# Substitutions in a minibinder against a luciferase family protein

The binder covers a strand of its target, a luciferase family protein, along with the following loop and helix. The effects described come from comparing modelled interfaces, so structures and outcomes alike are computed, not measured.

Target: MTEQHFPQFNGKHYGNLSGDLDLLPKPDYPLPIVAIGRARQELEWLANVPDAWIWHGVNPYDTANIIKTLADLCQKDTPTAFGYAQFVEVTDNPNEPARLFNNIYLRGGAKGLAEFWAQEQEKGLSHLALNLKPTNRPADEVLQELAEYVLTKF

Starting binder, 94 residues: SLRFDDDENWFLVITFGPGGVLLEIARSADGSSYLRISSDGSEVGLSRPSERFARVVLRILRRIRRRLPDHPRLARALAAAERLVERALRRLQR

Modelled complex:
């Protein structure tokens, strides 16, 4: 897997994690500095320079330790927020439990997926960047299901 | 019907915070087009919509409203988002 370089410090960008995420524009308020990928950066740099770090797929057992390490290394007032990307296949049965493959590919029904993400939130996860390309269903139907269950669960 | 395996990508960004969750529906082919809604209803935003993005998002919002549980603040935010998208779509269509 090719590591991605971090965006510039003075800019607010979501860089490509697998070529799937695009840069978001500056909204009506200053965007935080978000580091994408690792690109040879030490964890101490990630803990102290960006406001958030979004990495590629992460073993869920490691999420809490990564967040703790960032907090332990942080010299800022607020620890670097941590997030990661997933490829997501949303299945027809909303109650199908989520199953993770290779730490990056998540498959399940929209309610099962929301439950998986609630467990990651409890570990202190701040951001999820979800690529829905693996889902072979109408996009408006799937986005409606995910929006409904996420907005009402959290 | 619109599919995720077109030449363009759809993304869902979930951000957890003290006010609940912030959900962003974004499309890479439209550059920086996105819709943003917080679960507590305090934040609603629409950025740089294309006509195609606005049409898809409007359908999504209408379907959510038909299925929404009893969440008054969220229902108000979704209604506001729908009106935002309708206004943007009218401007794009002339």
């Amino acid at each position: 897997m090719t590591e991605q370089h971090f965006p510039q410090f003075n800019g607010k960008h979501y860089g490509n994690l697998s070529g799937d995420l695009d840069l978001l524009p500056k909204p009506d308020y200053p965007l935080p500095i978000v580091a994408i990928g690792r690109a040879r950066q030490e964890l101490e740099w990630l803990a102290n320079v960006p406001d958030a770090w979004i990495w590629h797929g992460v073993n869920p057992y490691d999420t809490a330790n990564i967040i703790k390490t960032l907090a332990d290394l942080c010299q800022k007032d607020t620890p670097t927020a941590f997030g990661y990307a997933q490829f997501v296949e949303v299945t027809d049965n909303p109650n199908e439990p989520a199953r993770l493959f290779n730490n990056i590919y998540l498959r399940g029904g929209a309610k099962g997926l929301a439950e998986f993400w609630a467990q990651e939130q409890e570990k202190g996860l701040s951001h999820l960047a979800l690529n829905l390309k693996p889902t072979n269903r109408p996009a408006d139907e799937v986005l409606q299901e995910l929006a409904e269950y996420v907005l009402t669960k959290f | 019907s619109l599919r995720f395996d077109d030449d363009e990508n759809w993304f869902l960004v979930i951000t957890f915070g003290p006010g609940g969750v912030l959900l962003e529906i974004a499309r890479s082919a439209d550059g920086s087009s996105y819709l943003r809604i917080s679960s507590d209803g305090s934040e609603v935003g629409l950025s740089r919509p294309s006509e195609r993005f606005a049409r898809v998002v409007l359908r999504i919002l209408r379907r959510i409203r038909r299925r929404l549980p009893d969440h008054p603040r969220l229902a108000r935010a979704l209604a506001a988002a729908e009106r935002l998208v309708e206004r943007a779509l009218r401007r794009l269509q002339r």

All substitutions are in the binder. Each variant is built on and compared with the current lead, initially the starting design.

## Phenylalanine 4 to methionine, glycine 20 to lysine

What do these loop substitutions do?

Result: The pair is predicted to diminish binding greatly. Met4 keeps most of phenylalanine's packing, loses target Lys133 and adds a backbone hydrogen bond with target Arg137. Lys20 finds no stable partner. The binder shifts, its strands losing target Val150 and Ala147.

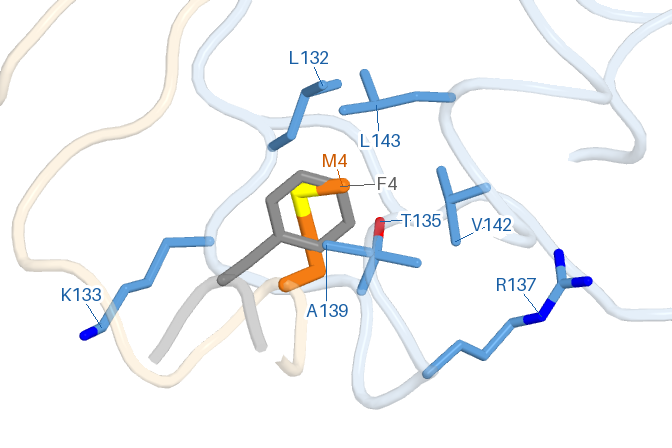
Phenylalanine 4 (gray) to methionine (orange), with target residues including Leu132, Val142 and Leu143 in blue. Dashes in these pictures mark polar contacts in a single prediction; a bond that most other predictions lack is treated as absent in the text.

## Isoleucine 60 to tyrosine, leucine 74 to tyrosine

How do tyrosines fare in the helices?

Result: Predicted binding diminishes. Tyr60 keeps target Leu143 and Gln144 but loses Asp140, while Tyr74 still meets target Leu151. The bulkier rings may cause the accompanying shift in pose.

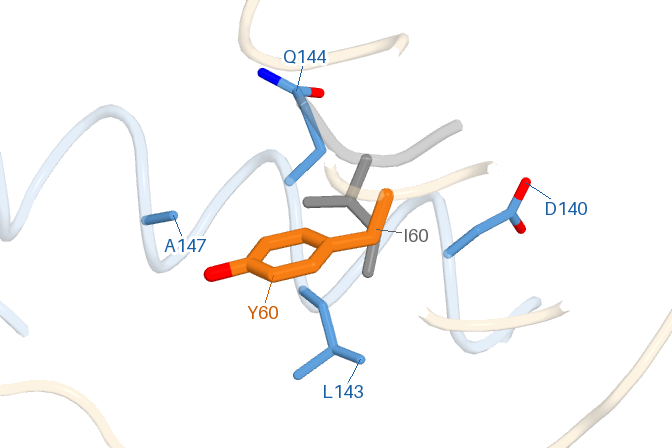
Isoleucine 60 to tyrosine, with target Asp140, Leu143 and Gln144.

## Aspartate 5 to threonine, phenylalanine 11 to tryptophan

What follows from changing the opening loop and first strand?

Result: This variant is predicted to boost binding and becomes the current lead. Phenylalanine packs only against target Asn131; the larger tryptophan adds Ala129, Leu130, His5, Phe6 and Pro7, and hydrogen-bonds to the His5 backbone. Thr5, like aspartate, merely grazes target Lys133. Broader packing may explain the gain, though neither substitution is tested alone.

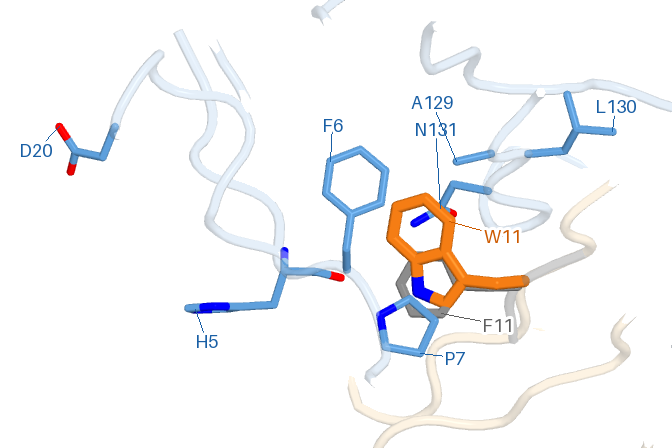
Phenylalanine 11 to tryptophan, with target His5 through Pro7 and Ala129 through Asn131.

## Tryptophan 11 to methionine, isoleucine 60 to histidine

What happens when the first strand loses a ring and the first helix gains one?

Result: Modelled binding diminishes sharply. Met11 retains the target strand but releases His5 through Pro7. His60 hydrogen-bonds to target Asp140 and gains Ala139, leaving Gln144. The binder moves, and its Leu12 stops packing against target Leu130 and Leu146.

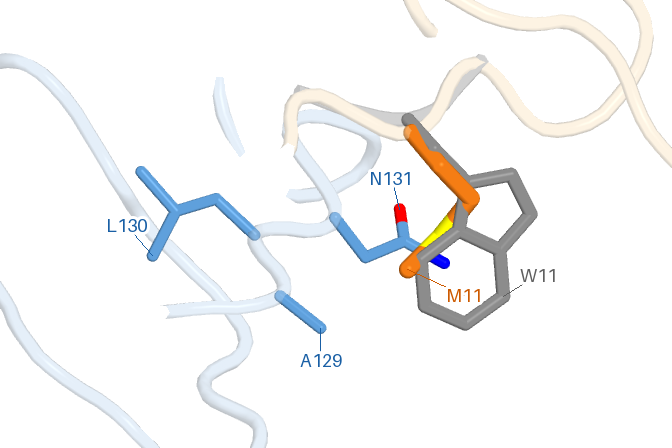
Tryptophan 11 to methionine beside target Ala129 through Asn131, with the old binder overlaid on the new pose.

## Isoleucine 14 to valine, threonine 15 to arginine

How does the first strand take these neighboring substitutions?

Result: They are predicted to diminish binding greatly. Val14 keeps its backbone bond with target Leu128 but loses Trp117, Leu130 and Val150, perhaps because it is a carbon shorter. Arg15 touches target His127 without threonine's hydrogen bond, and the pose changes.

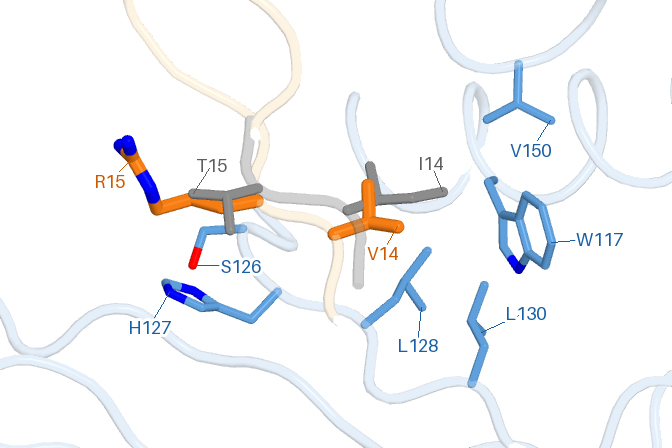
Isoleucine 14 to valine and threonine 15 to arginine, with target Trp117, His127, Leu130 and Val150.

## Asparagine 9 to tyrosine, phenylalanine 16 to methionine

What if a loop gains an aromatic ring and the first strand gives one up?

Result: Binding is expected to diminish steeply. Tyr9 reaches target Lys133, where asparagine only brushes Gln4 and Asn131. Met16 gains target Leu125 but loses Trp117, as does binder Ile14 in the shifted pose. Phenylalanine's ring may help hold this hydrophobic cluster together.

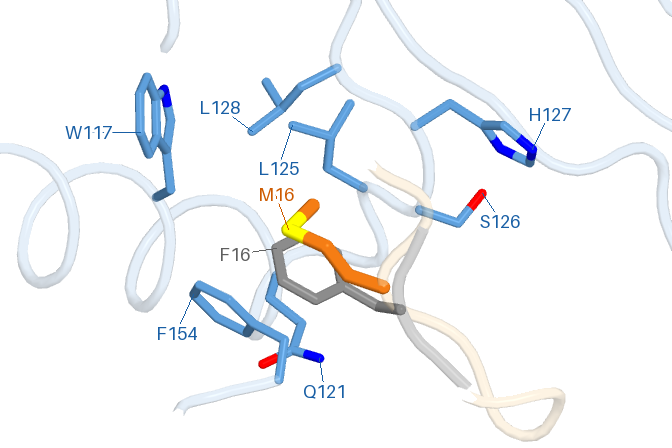
Phenylalanine 16 to methionine, with target Trp117, Gln121, Leu125 and Phe154.

## Arginine 3 to methionine, arginine 67 to lysine

What comes of replacing arginines in the opening loop and first helix?

Result: Predicted binding is much diminished. Met3 preserves packing with target Arg137 and Pro138 and adds Asn136. Lys67 loses the salt bridge to target Glu148, possibly for lack of arginine's reach.

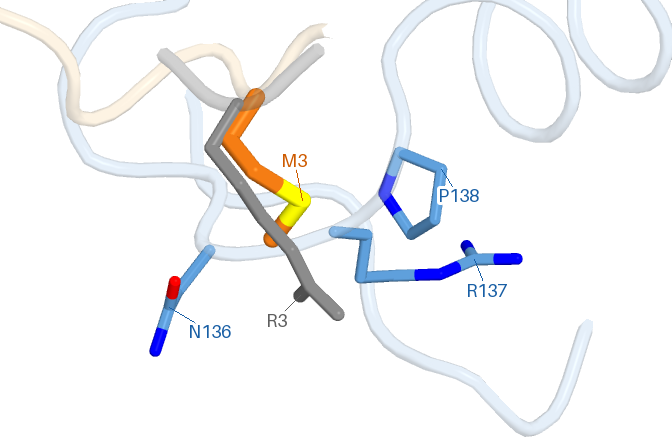
Arginine 3 to methionine, with target Asn136, Arg137 and Pro138.

## Phenylalanine 4 to leucine, isoleucine 64 to leucine

How does leucine fare in the opening loop and first helix?

Result: The pair is predicted to boost binding, and joins Thr5 and Trp11 in the current lead. Leu4 keeps target Leu132, Thr135, Ala139 and Val142, gives up Leu143 and bonds to the Arg137 backbone. Met4 also makes that bond, so it seems insufficient alone. Binder Thr5 gains backbone bonds to target Lys133 and Thr135, suggesting a better-seated loop. Leu64 adds target Glu148 to Gln144 and Ala147. Either substitution could contribute.

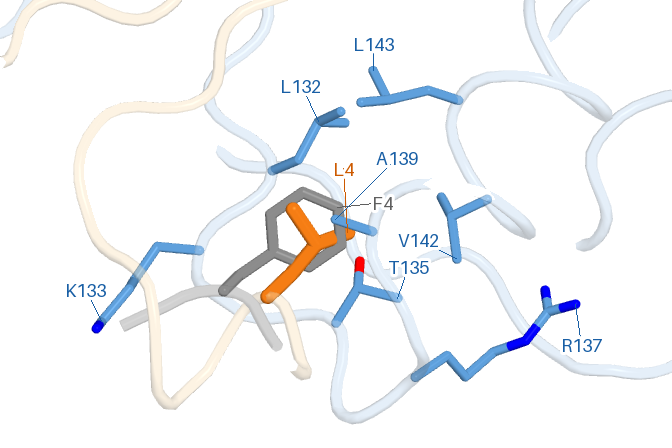
Phenylalanine 4 to leucine, with target Leu132, Thr135, Arg137 and Val142.

## Glutamate 24 to proline, arginine 59 to lysine

What do these changes to the second strand and first helix bring?

Result: Computed binding diminishes greatly, and the binder cannot be placed reliably. In the current lead, Glu24 only skims target Tyr29, while Arg59 forms a salt bridge with target Asp140. Proline, lacking a backbone amide hydrogen, may disrupt the sheet, and lysine may weaken the bridge.

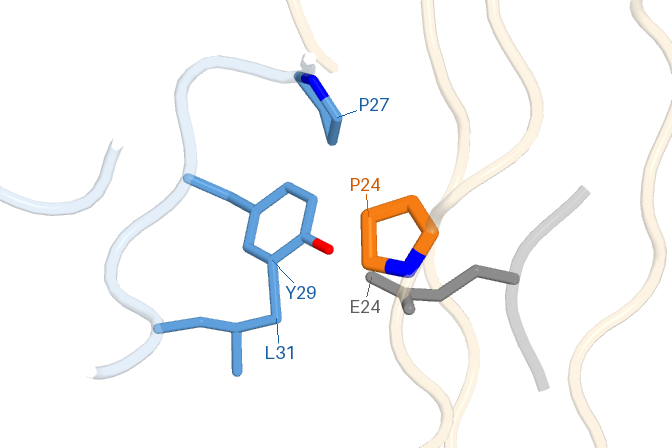
Glutamate 24 to proline, overlaid on the earlier pose, with target Pro27, Tyr29 and Leu31.

## Leucine 4 to alanine, threonine 5 to aspartate

How does the opening loop respond?

Result: This variant is predicted to diminish binding sharply. Ala4 loses leucine's packing, probably being too short, and Asp5 loses threonine's hydrogen bonds to target Lys133, Thr135 and Asn136. The binder shifts, its Leu2 and Arg3 also shedding hydrogen bonds.

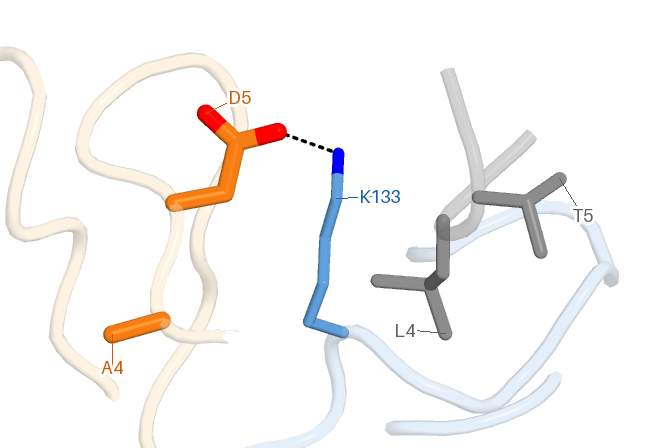
Leucine 4 to alanine and threonine 5 to aspartate near target Lys133, with the old binder overlaid on the new pose.

## Leucine 4 to alanine, tryptophan 11 to phenylalanine

What if that loop alanine accompanies the original strand residue?

Result: Predicted binding again diminishes greatly, with no dependable pose. In the current lead, Trp11 spans the target's strand and, by now, its Leu23, Leu24 and Pro25. Shrinking both side chains plausibly removes too much packing.

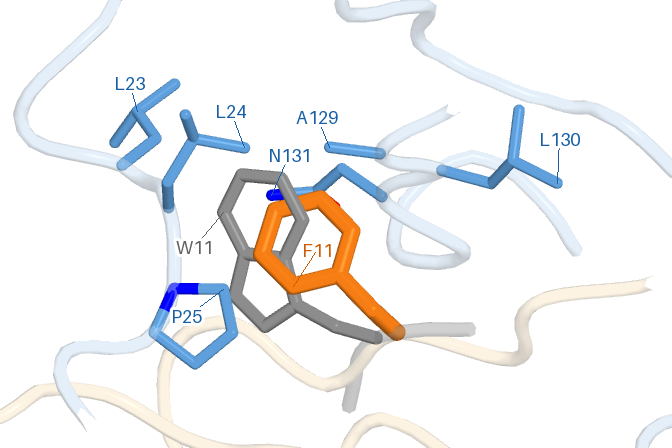
Tryptophan 11 to phenylalanine, overlaid on the earlier pose, with target Leu23 through Pro25 and Ala129 through Asn131.

## Isoleucine 14 to glutamate, serine 32 to alanine

What is the effect of a charge in the first strand and an alanine in a loop?

Result: They are expected to diminish binding severely, and no convincing pose emerges. Glutamate would bury a charge where isoleucine meets target Trp117, Leu130 and Val150, a likely penalty. Alanine also lacks the hydroxyl of Ser32, which hydrogen-bonds to the backbone of target Lys26.

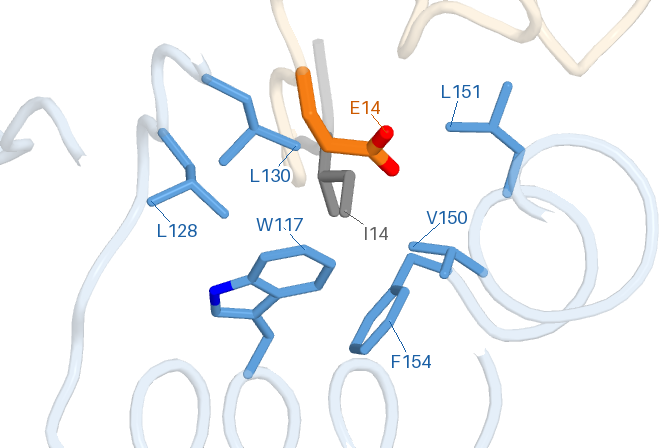
Isoleucine 14 to glutamate, with target Trp117, Leu130 and Val150.

## Arginine 36 to leucine, leucine 64 to histidine

How do the third strand and first helix take these substitutions?

Result: The pair is predicted to diminish binding. Leu36 loses a marginal contact with target Tyr29, while His64 keeps leucine's target partners Gln144, Ala147 and Glu148. The contacts do not explain the decline.

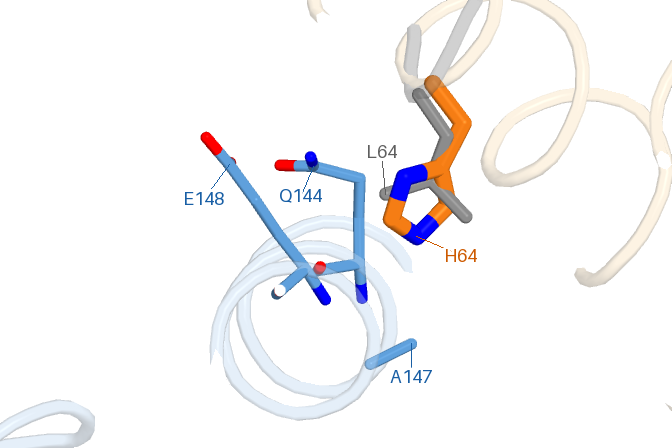
Leucine 64 to histidine, with target Gln144, Ala147 and Glu148.

## Aspartate 7 to glutamate, serine 47 to proline

What happens on changing the opening loop and fourth strand?

Result: Modelled binding diminishes greatly. Both original residues hardly reach the target. Glu7 gains a backbone hydrogen bond to target Lys133, but binder Thr5 loses its bond with target Thr135, and binder Phe16 leaves target Trp117. Pro47 makes no lasting contact and may distort its strand.

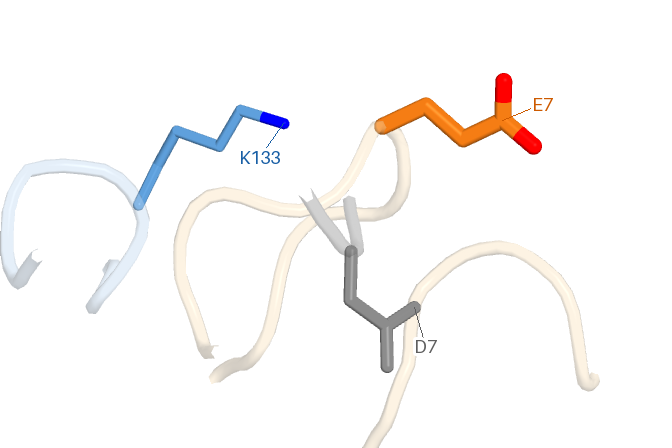
Aspartate 7 to glutamate near target Lys133, with the old binder overlaid on the new pose.

## Glycine 20 to asparagine, leucine 64 to glutamate

How do polar side chains fare in this loop and the first helix?

Result: They are predicted to diminish binding sharply, leaving the pose uncertain. Leu64 rests against target Ala147 and Glu148, where glutamate may meet charge repulsion. Gly20 only grazes target Phe154, but its flexibility may matter to the loop.

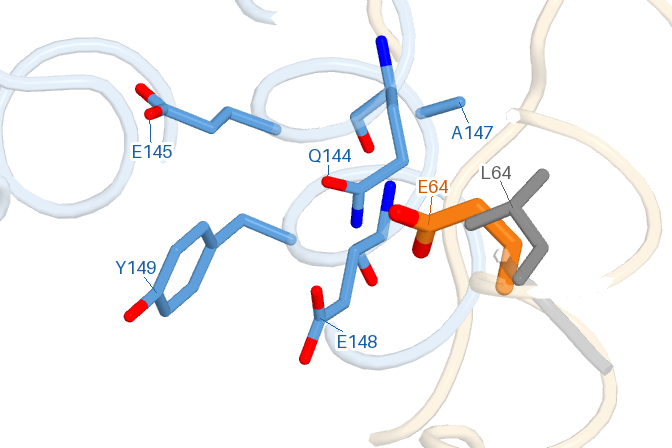
Leucine 64 to glutamate, overlaid on the earlier pose, with target Gln144, Ala147 and Glu148.

## What this target wants

The best design combines aspartate 5 to threonine, phenylalanine 11 to tryptophan, phenylalanine 4 to leucine and isoleucine 64 to leucine. Together they are predicted to boost binding greatly over the start, with a confidently modelled interface.

Final binder: SLRLTDDENWWLVITFGPGGVLLEIARSADGSSYLRISSDGSEVGLSRPSERFARVVLRILRRLRRRLPDHPRLARALAAAERLVERALRRLQR

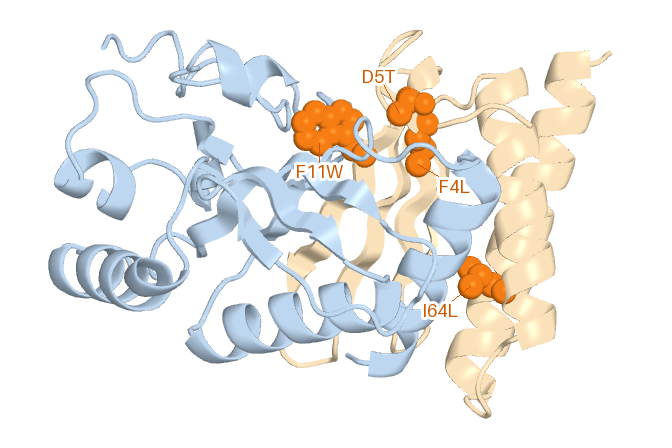
The final complex, with the target pale blue, the binder pale orange and substituted side chains as orange spheres.

Because substitutions come in pairs, preferences at single positions are inferences. The predictions favor a binder strand that pairs with the target's strand and carries large hydrophobic side chains: Trp11 over target Ala129 through Asn131, Leu12 against target Leu146, and Ile14 and Phe16 against target Trp117.

In the binder's opening loop, they favor aliphatic Leu4 against target Leu132 and Val142, beside a hydrogen-bonding Thr5. Along its first helix, they favor nonpolar Ile60 and Leu64, with arginines at 59, 63 and 67 facing the target's acidic Asp140 and Glu148.

The predictions disfavor alanine at binder position 4, smaller side chains at 11, 14 or 16, negative charge at 14 or 64, replacement of Gly20, and proline within strands.